Changing an antibody against mitochondrial protein preY

An aspartate on a loop of mitochondrial protein preY lay where the heavy and light chains of an antibody Fv met, within reach of both. The eukaryotic target sequence used here may cover only one domain of the protein. All structures and outcomes below were computed, so each gain or loss in binding is a prediction rather than a measurement.

Target sequence: MVKGGGLMKQVVFNKSLLQYLACPLSKEPLRYCEKSQELVSDAIGVAYPIIDGIPCLKPMRGRIIDSSKAEPSSAK

Starting antibody: VH: QVQLQQSGAELVRPGTSVKVSCKASGYDFAASRMEWIKQRPGQGLEWIGVIHAALDYINYNEKFRVKATLTADKSSSTAYMQLSSLTSDDSAVYFCARYPFDYWGQGTLVTVSA VL: DIVMTQAAPSVPVTPGESVSISCRSSKSLQDGNDPAYLFWFLQRPGQSPQVLIYRTSTRASGVPDRFSGSGSGTAFTLRISRVEAEDVGVYYCMQGTESPFTFGSGTRLEIK

This is the structural model for those sequences.
Amino acid sequence: MVKGGGLMKQVVFNKSLLQYLACPLSKEPLRYCEKSQELVSDAIGVAYPIIDGIPCLKPMRGRIIDSSKAEPSSAK
Amino acid sequence: QVQLQQSGAELVRPGTSVKVSCKASGYDFAASRMEWIKQRPGQGLEWIGVIHAALDYINYNEKFRVKATLTADKSSSTAYMQLSSLTSDDSAVYFCARYPFDYWGQGTLVTVSA
Amino acid sequence: DIVMTQAAPSVPVTPGESVSISCRSSKSLQDGNDPAYLFWFLQRPGQSPQVLIYRTSTRASGVPDRFSGSGSGTAFTLRISRVEAEDVGVYYCMQGTESPFTFGSGTRLEIK
Repeated sequence: MVKGGGLMKQVVFNKSLLQYLACPLSKEPLRYCEKSQELVSDAIGVAYPIIDGIPCLKPMRGRIIDSSKAEPSSAK
Repeated sequence: QVQLQQSGAELVRPGTSVKVSCKASGYDFAASRMEWIKQRPGQGLEWIGVIHAALDYINYNEKFRVKATLTADKSSSTAYMQLSSLTSDDSAVYFCARYPFDYWGQGTLVTVSA
Repeated sequence: DIVMTQAAPSVPVTPGESVSISCRSSKSLQDGNDPAYLFWFLQRPGQSPQVLIYRTSTRASGVPDRFSGSGSGTAFTLRISRVEAEDVGVYYCMQGTESPFTFGSGTRLEIK
């Protein structure tokens, strides 16, 4: 929560939403990874970023989980 | 009924190239990762690299970055691996497998002989 | 690269007995509180590898419950209870935590 121009509140992903979400590529359930702030498809080894508490579930935002690089084409 | 069907055995000379194919059926090829693995006779398994057709993603084990080139044709659901500048160390069985390695191709024997 | 070590190159077993196959990684595979990306494969003679276990302890479809996986950090174990003749082959562990994926050198299970 922001008070008088201090540090901006970090929006946290609502984990209760997991039951309504599916991987846009595999169509299988997603797993929340708090450490990386991602939703992970273990079925295809792809993770999707959570930005400001909002999952970015577009296929092009998928990151190969064993990659050390940021996703170059998924700017959102 | 997932199936990965690889191209047949290759007997080739040193210094040439070979292209191994892996045709997928029974699942959404473009939405999945395809992995390539090398096995030399009597030796263990080495991961070569991965291609994900829908994500336009390719990554290689650094050991194979110059040796191997991975491509995919989404319209035919086929992954390819080309091996260049072949030497006897390249003689092996090569597998394709989809992540999470629940289905493997039958293997393609490549024999490099002078 | 993460080195995967299977210290035993072969393990003899009497049919009906249980056996454990060990695998160690040179670096922790820990993913917070989640199971590590640690896989077990069986390769029978003349065949492609067959996944038995993924993510440390999850049996693949069609794999009998006498196969079980466990471990965390750098130490992992595949346990096979009531070994049968069809279990003969080479068992490999593999880490899928980071590129490049790396395999152990294999442990051959032999019926004595």

Antibody residues carry H: or L: for the heavy or light chain and are numbered sequentially along each; target residues have no prefix.

In the starting model that aspartate, Asp66, formed a salt bridge with H:Arg33, made a backbone hydrogen bond with L:Ser99 and lay against L:Phe101. The heavy chain covered a largely nonpolar patch formed by Leu25, Ile44, Gly45 and Ile64, while the light chain faced Arg31, Asp42 and Ile65. Each mutant was compared with the working design, the best found up to that point.

The first mutant combined H:Y99K with L:D31H, and predicted affinity decreased sharply. H:Tyr99, in CDR-H3, had rested on Ile44 and Gly45, while L:Asp31 only grazed Cys33. The mutant could not be placed reliably on the target. Trading a broad ring for a flexible, charged chain was a plausible cause, though the two changes were not separated.

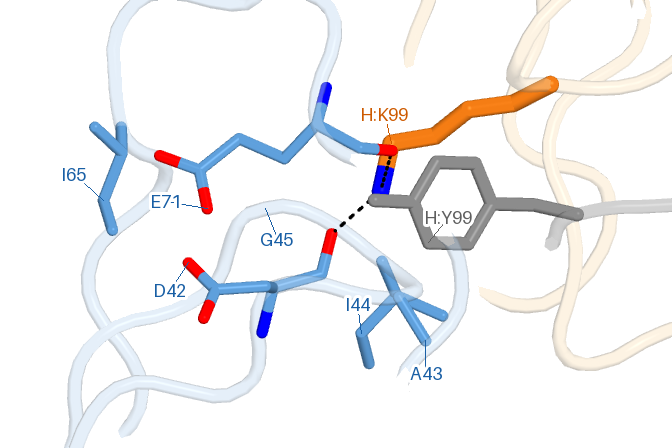
H:Y99K near Ala43, Ile44 and Gly45, with the old side chain in gray, the new one in orange and target residues in blue. Throughout, dashed lines are the polar contacts of just the one model drawn; the text counts only contacts that most of the models share.

H:S32Y together with L:G32S was predicted to bind more tightly. In CDR-H1, the small serine had scarcely reached Ile44, whereas tyrosine lay against both Ile44 and Ser26. The new serine in CDR-L1 brushed Lys35. Elsewhere, H:Pro100 met Ala43, and L:Asp31 gained a hydrogen bond to Lys35 involving backbone. The ring may have filled unused space, but the credit belonged to the pair, and both entered the working design.

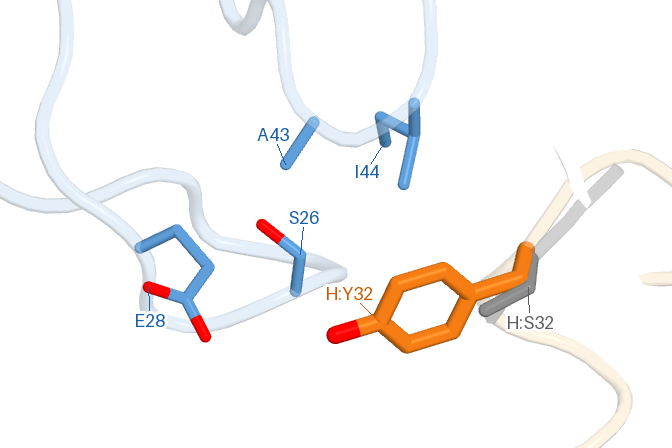
H:S32Y beside Ser26, Glu28, Ala43 and Ile44.

Pairing H:Y99Q with L:R55F scored far below the working design. The tyrosine had covered Ala43, Ile44 and Gly45. L:Arg55, in CDR-L2, had formed a salt bridge with Asp42 while sitting close to the like-charged Arg31. Phenylalanine would remove that repulsion but also the bridge, and with no dependable model of the complex, blame could not be assigned.

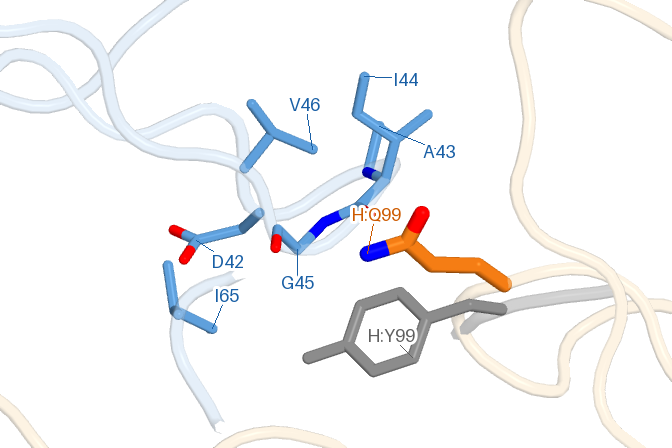
H:Y99Q laid onto the earlier design's pose, near Ala43, Ile44 and Gly45.

H:D56T with L:G96K was expected to hurt badly. H:Asp56, in CDR-H2, had a hydrogen bond to Ser73 involving backbone, and L:Gly96, in CDR-L3, just reached Asp66. A lysine near an aspartate can look attractive, yet the binding arrangement became uncertain. Replacing glycine may have crowded the interface or strained the loop.

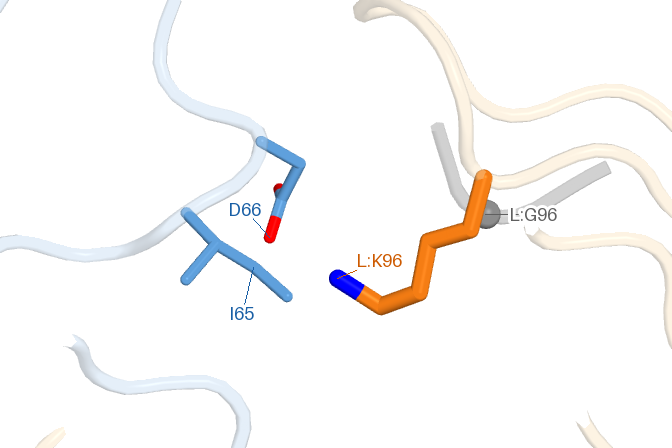
L:G96K laid onto the earlier design's pose, near Ile65 and Asp66.

With H:Y57R, predicted affinity decreased. The CDR-H2 tyrosine had lain against Ile64 and Ser67; arginine kept Ile64, lost Ser67 and donated a hydrogen bond to the Met60 backbone. H:Val50 and H:Leu55 picked up Ile64 and Gly62, respectively, but H:Tyr32 left Ser26 and H:Pro100 left Ala43. The new bond apparently did not repay this shift in fit.

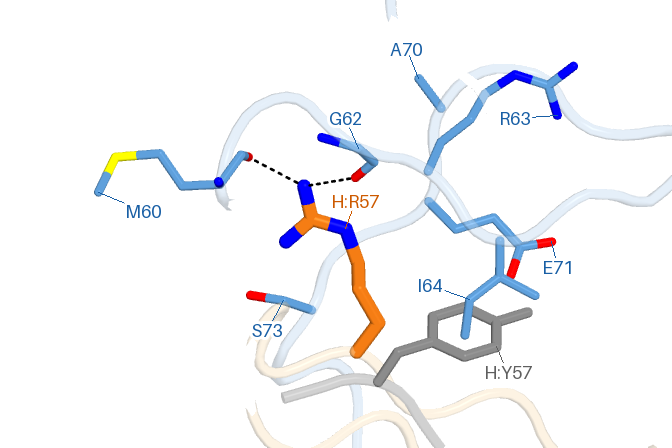
H:Y57R among Met60, Gly62, Arg63 and Ile64.

H:R33S was predicted to be severely damaging. This CDR-H1 arginine had touched Ile44, Gly45 and Ile64, hydrogen-bonded to the Gly45 backbone and paired with Asp66. Serine has neither the reach nor the charge for those roles, which probably explains why the mutant found no trustworthy position on the target.

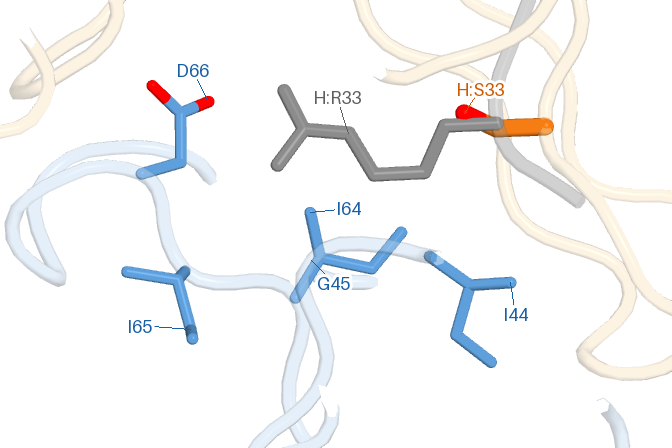
H:R33S near Ile44, Gly45, Ile64 and Asp66.

L:N33D left predicted affinity essentially unchanged. Neither asparagine nor aspartate held a lasting contact with the target from this CDR-L1 position, so the added charge seemed to have no partner. The change was not kept.

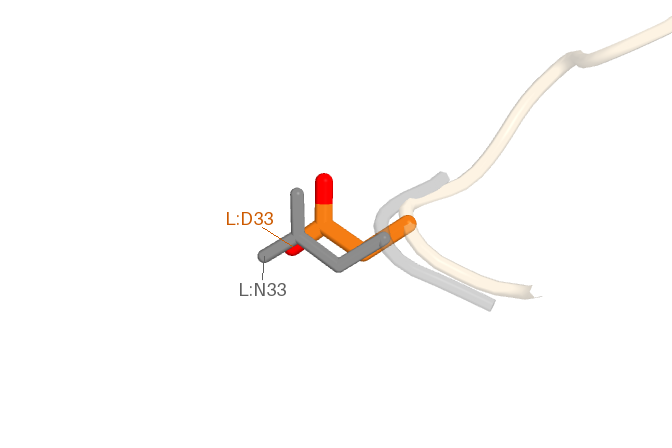
L:N33D, with no target residue close enough to be drawn.

H:D56H was predicted to be tolerated, scoring level with the working design, and was not adopted. The bond to Ser73 disappeared, and histidine only skimmed Met60. That bond therefore looked dispensable, which cast suspicion on L:G96K in the earlier pair, although threonine was never tested alone.

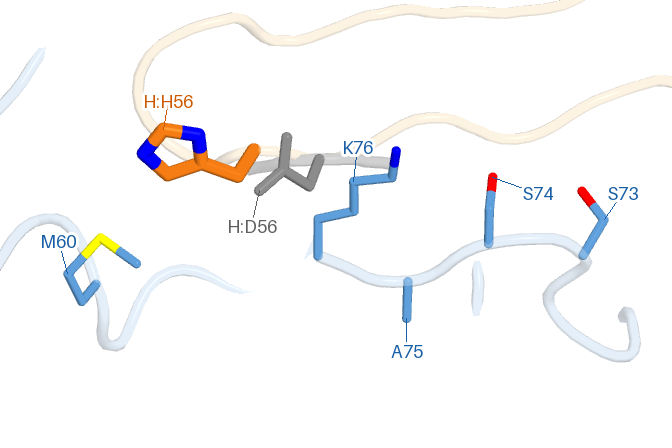
H:D56H near Met60, Ser73 and Ser74.

L:F101L scored above the working design and was carried forward. Leucine in CDR-L3 sat against Asp66 as phenylalanine had, and L:Asp31 lost a salt bridge with Lys35. These contacts did not explain the gain, though a smaller side chain may have fitted more easily beside the aspartate.

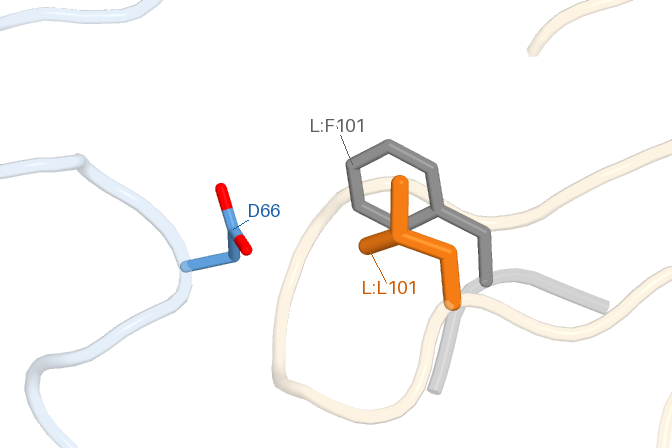
L:F101L next to Asp66.

Predicted affinity increased with H:H52F, which joined the working design. Histidine in CDR-H2 had contacted only Ile64, while phenylalanine nestled among Leu25, Ile44, Val46 and Ile64. H:Leu55 gained Pro59 and Ile64, and H:Tyr32 formed a hydrogen bond to the Ser26 backbone. H:Arg33 gave up Gly45 and Ile64 but kept its salt bridge. A wholly nonpolar ring seemed to suit these aliphatic neighbours better than a polar one.

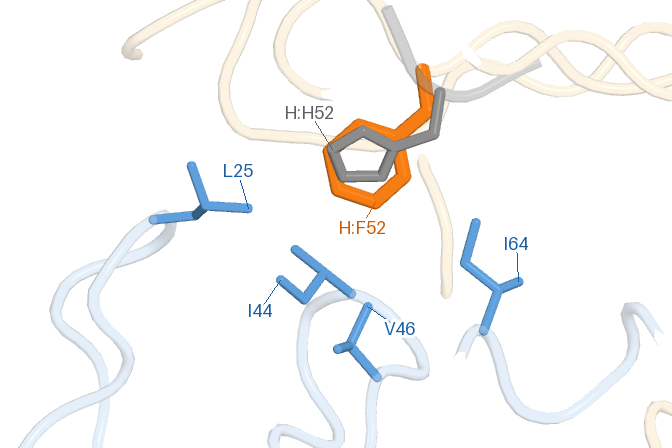
H:H52F among Leu25, Ile44, Val46 and Ile64.

H:F52Y was predicted to bind more weakly. Tyrosine retained Leu25 and Ile44 but lost Val46 and Ile64. Its hydroxyl gained no hydrogen bond to the target and probably displaced the ring, so phenylalanine stayed.

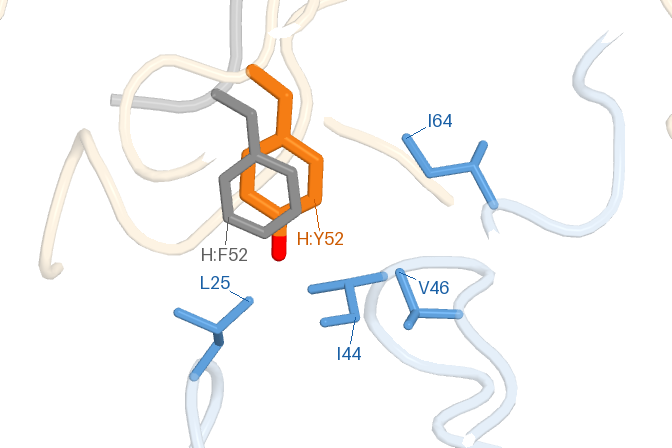
H:F52Y among Leu25, Ile44, Val46 and Ile64.

H:Y99Q, this time alone, brought a steep decrease in predicted affinity. Without the ring over Ala43, Ile44 and Gly45, the complex could not be modelled with any certainty. Glutamine likely offered too little flat, nonpolar surface. This change could account for the earlier loss with L:R55F, whose own effect remained unknown.

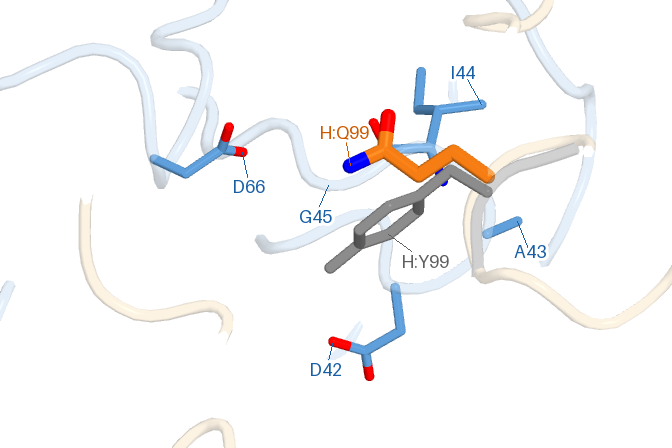
H:Y99Q laid onto the earlier design's pose, near Asp42, Ala43, Ile44 and Gly45.

The combination of H:Y99R and L:Y37L scored below the working design. Arginine held on to Ile44 and Gly45 and added a salt bridge with Asp66, but lost Ala43. In CDR-L1, L:Tyr37 had hydrogen-bonded to Arg31 and leaned on Ile65, whereas leucine made only glancing contact with those residues and Asp42. Arginine's flat guanidinium group may have partly stood in for the ring, but either change could have caused the decline.

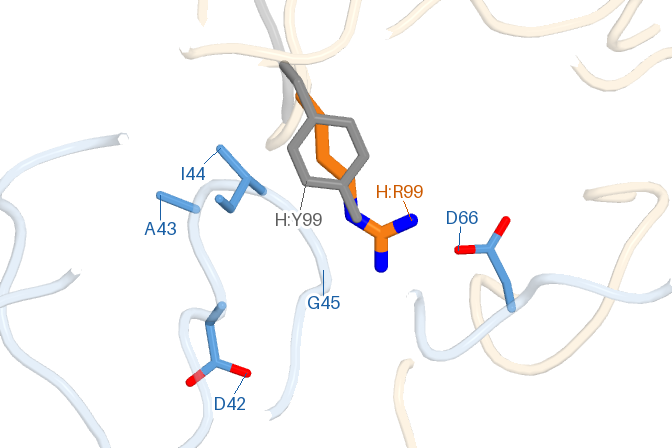
H:Y99R near Ala43, Ile44, Gly45 and Asp66.

H:A31H was expected neither to help nor to hurt appreciably. Histidine kept the CDR-H1 alanine's contact with Leu25 and added a hydrogen bond to its backbone, while L:Ser32 lost touch with Lys35. The gain and loss may have cancelled, and alanine was retained.

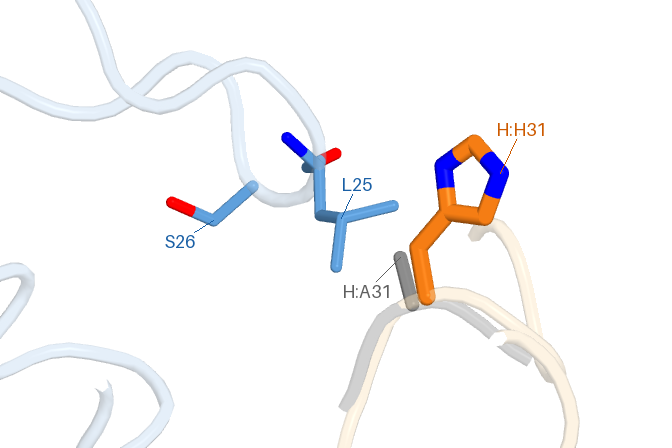
H:A31H beside Leu25 and Ser26.

L:T97H with L:S99Y, both in CDR-L3, was predicted to bind much more weakly. Histidine, like threonine, only brushed Ile65 and Asp66. Tyrosine preserved serine's backbone hydrogen bond with Asp66, added another to that residue and pressed against Asp66 and Ser67, while H:Tyr57 lost Ser67. Crowding was possible, but the contacts did not account for so large a drop.

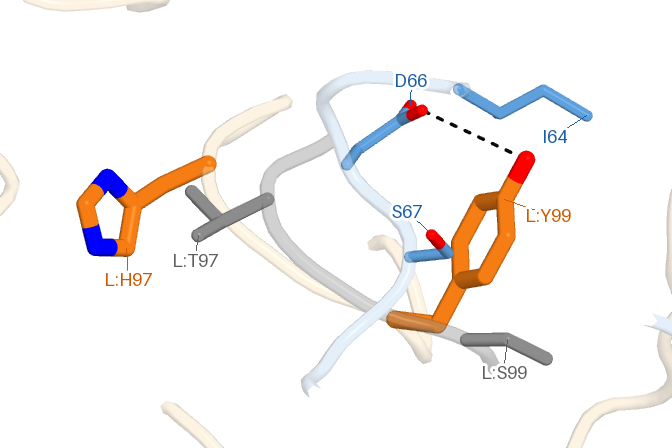
L:S99Y and L:T97H near Ile64, Asp66 and Ser67.

The best design overall carried H:S32Y, H:H52F, L:G32S and L:F101L. It was predicted to bind far more tightly than the starting antibody, with a confidently modelled interface.

Final antibody: VH: QVQLQQSGAELVRPGTSVKVSCKASGYDFAAYRMEWIKQRPGQGLEWIGVIFAALDYINYNEKFRVKATLTADKSSSTAYMQLSSLTSDDSAVYFCARYPFDYWGQGTLVTVSA VL: DIVMTQAAPSVPVTPGESVSISCRSSKSLQDSNDPAYLFWFLQRPGQSPQVLIYRTSTRASGVPDRFSGSGSGTAFTLRISRVEAEDVGVYYCMQGTESPLTFGSGTRLEIK

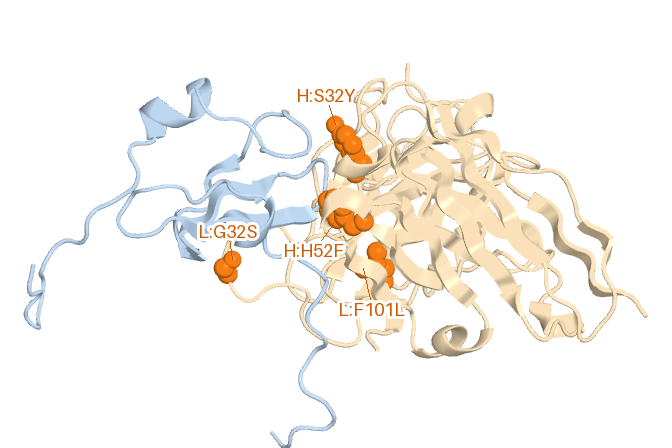
The whole final complex, with the target in pale blue, the antibody in pale orange and side chains that differ from the start as orange spheres.

Taken together, the predictions favored covering the target's nonpolar patch with aromatic side chains: phenylalanine at H:52 among Leu25, Ile44, Val46 and Ile64, tyrosine at H:99 over Ala43 to Gly45, and tyrosine at H:57 against Ile64 and Ser67. Tyrosine at H:32, reaching Ser26 and Ile44, was favored in company with serine at L:32. Around Asp66, they favored the long, positive H:Arg33 and leucine over phenylalanine at L:101, with L:Ser99 supplying a backbone hydrogen bond. L:Tyr37 and L:Arg55 stayed beside Arg31, though neither was tested alone.

The predictions argued against polar rings at H:52, shortening H:Arg33, and replacing the tyrosines at H:57 and H:99 with flexible polar or charged chains. Larger side chains at L:96, L:97 and L:99 also appeared unfavorable, on evidence from paired changes only. An extra hydrogen bond or salt bridge did not by itself promise higher predicted affinity; a close fit to the nonpolar patch was the better guide.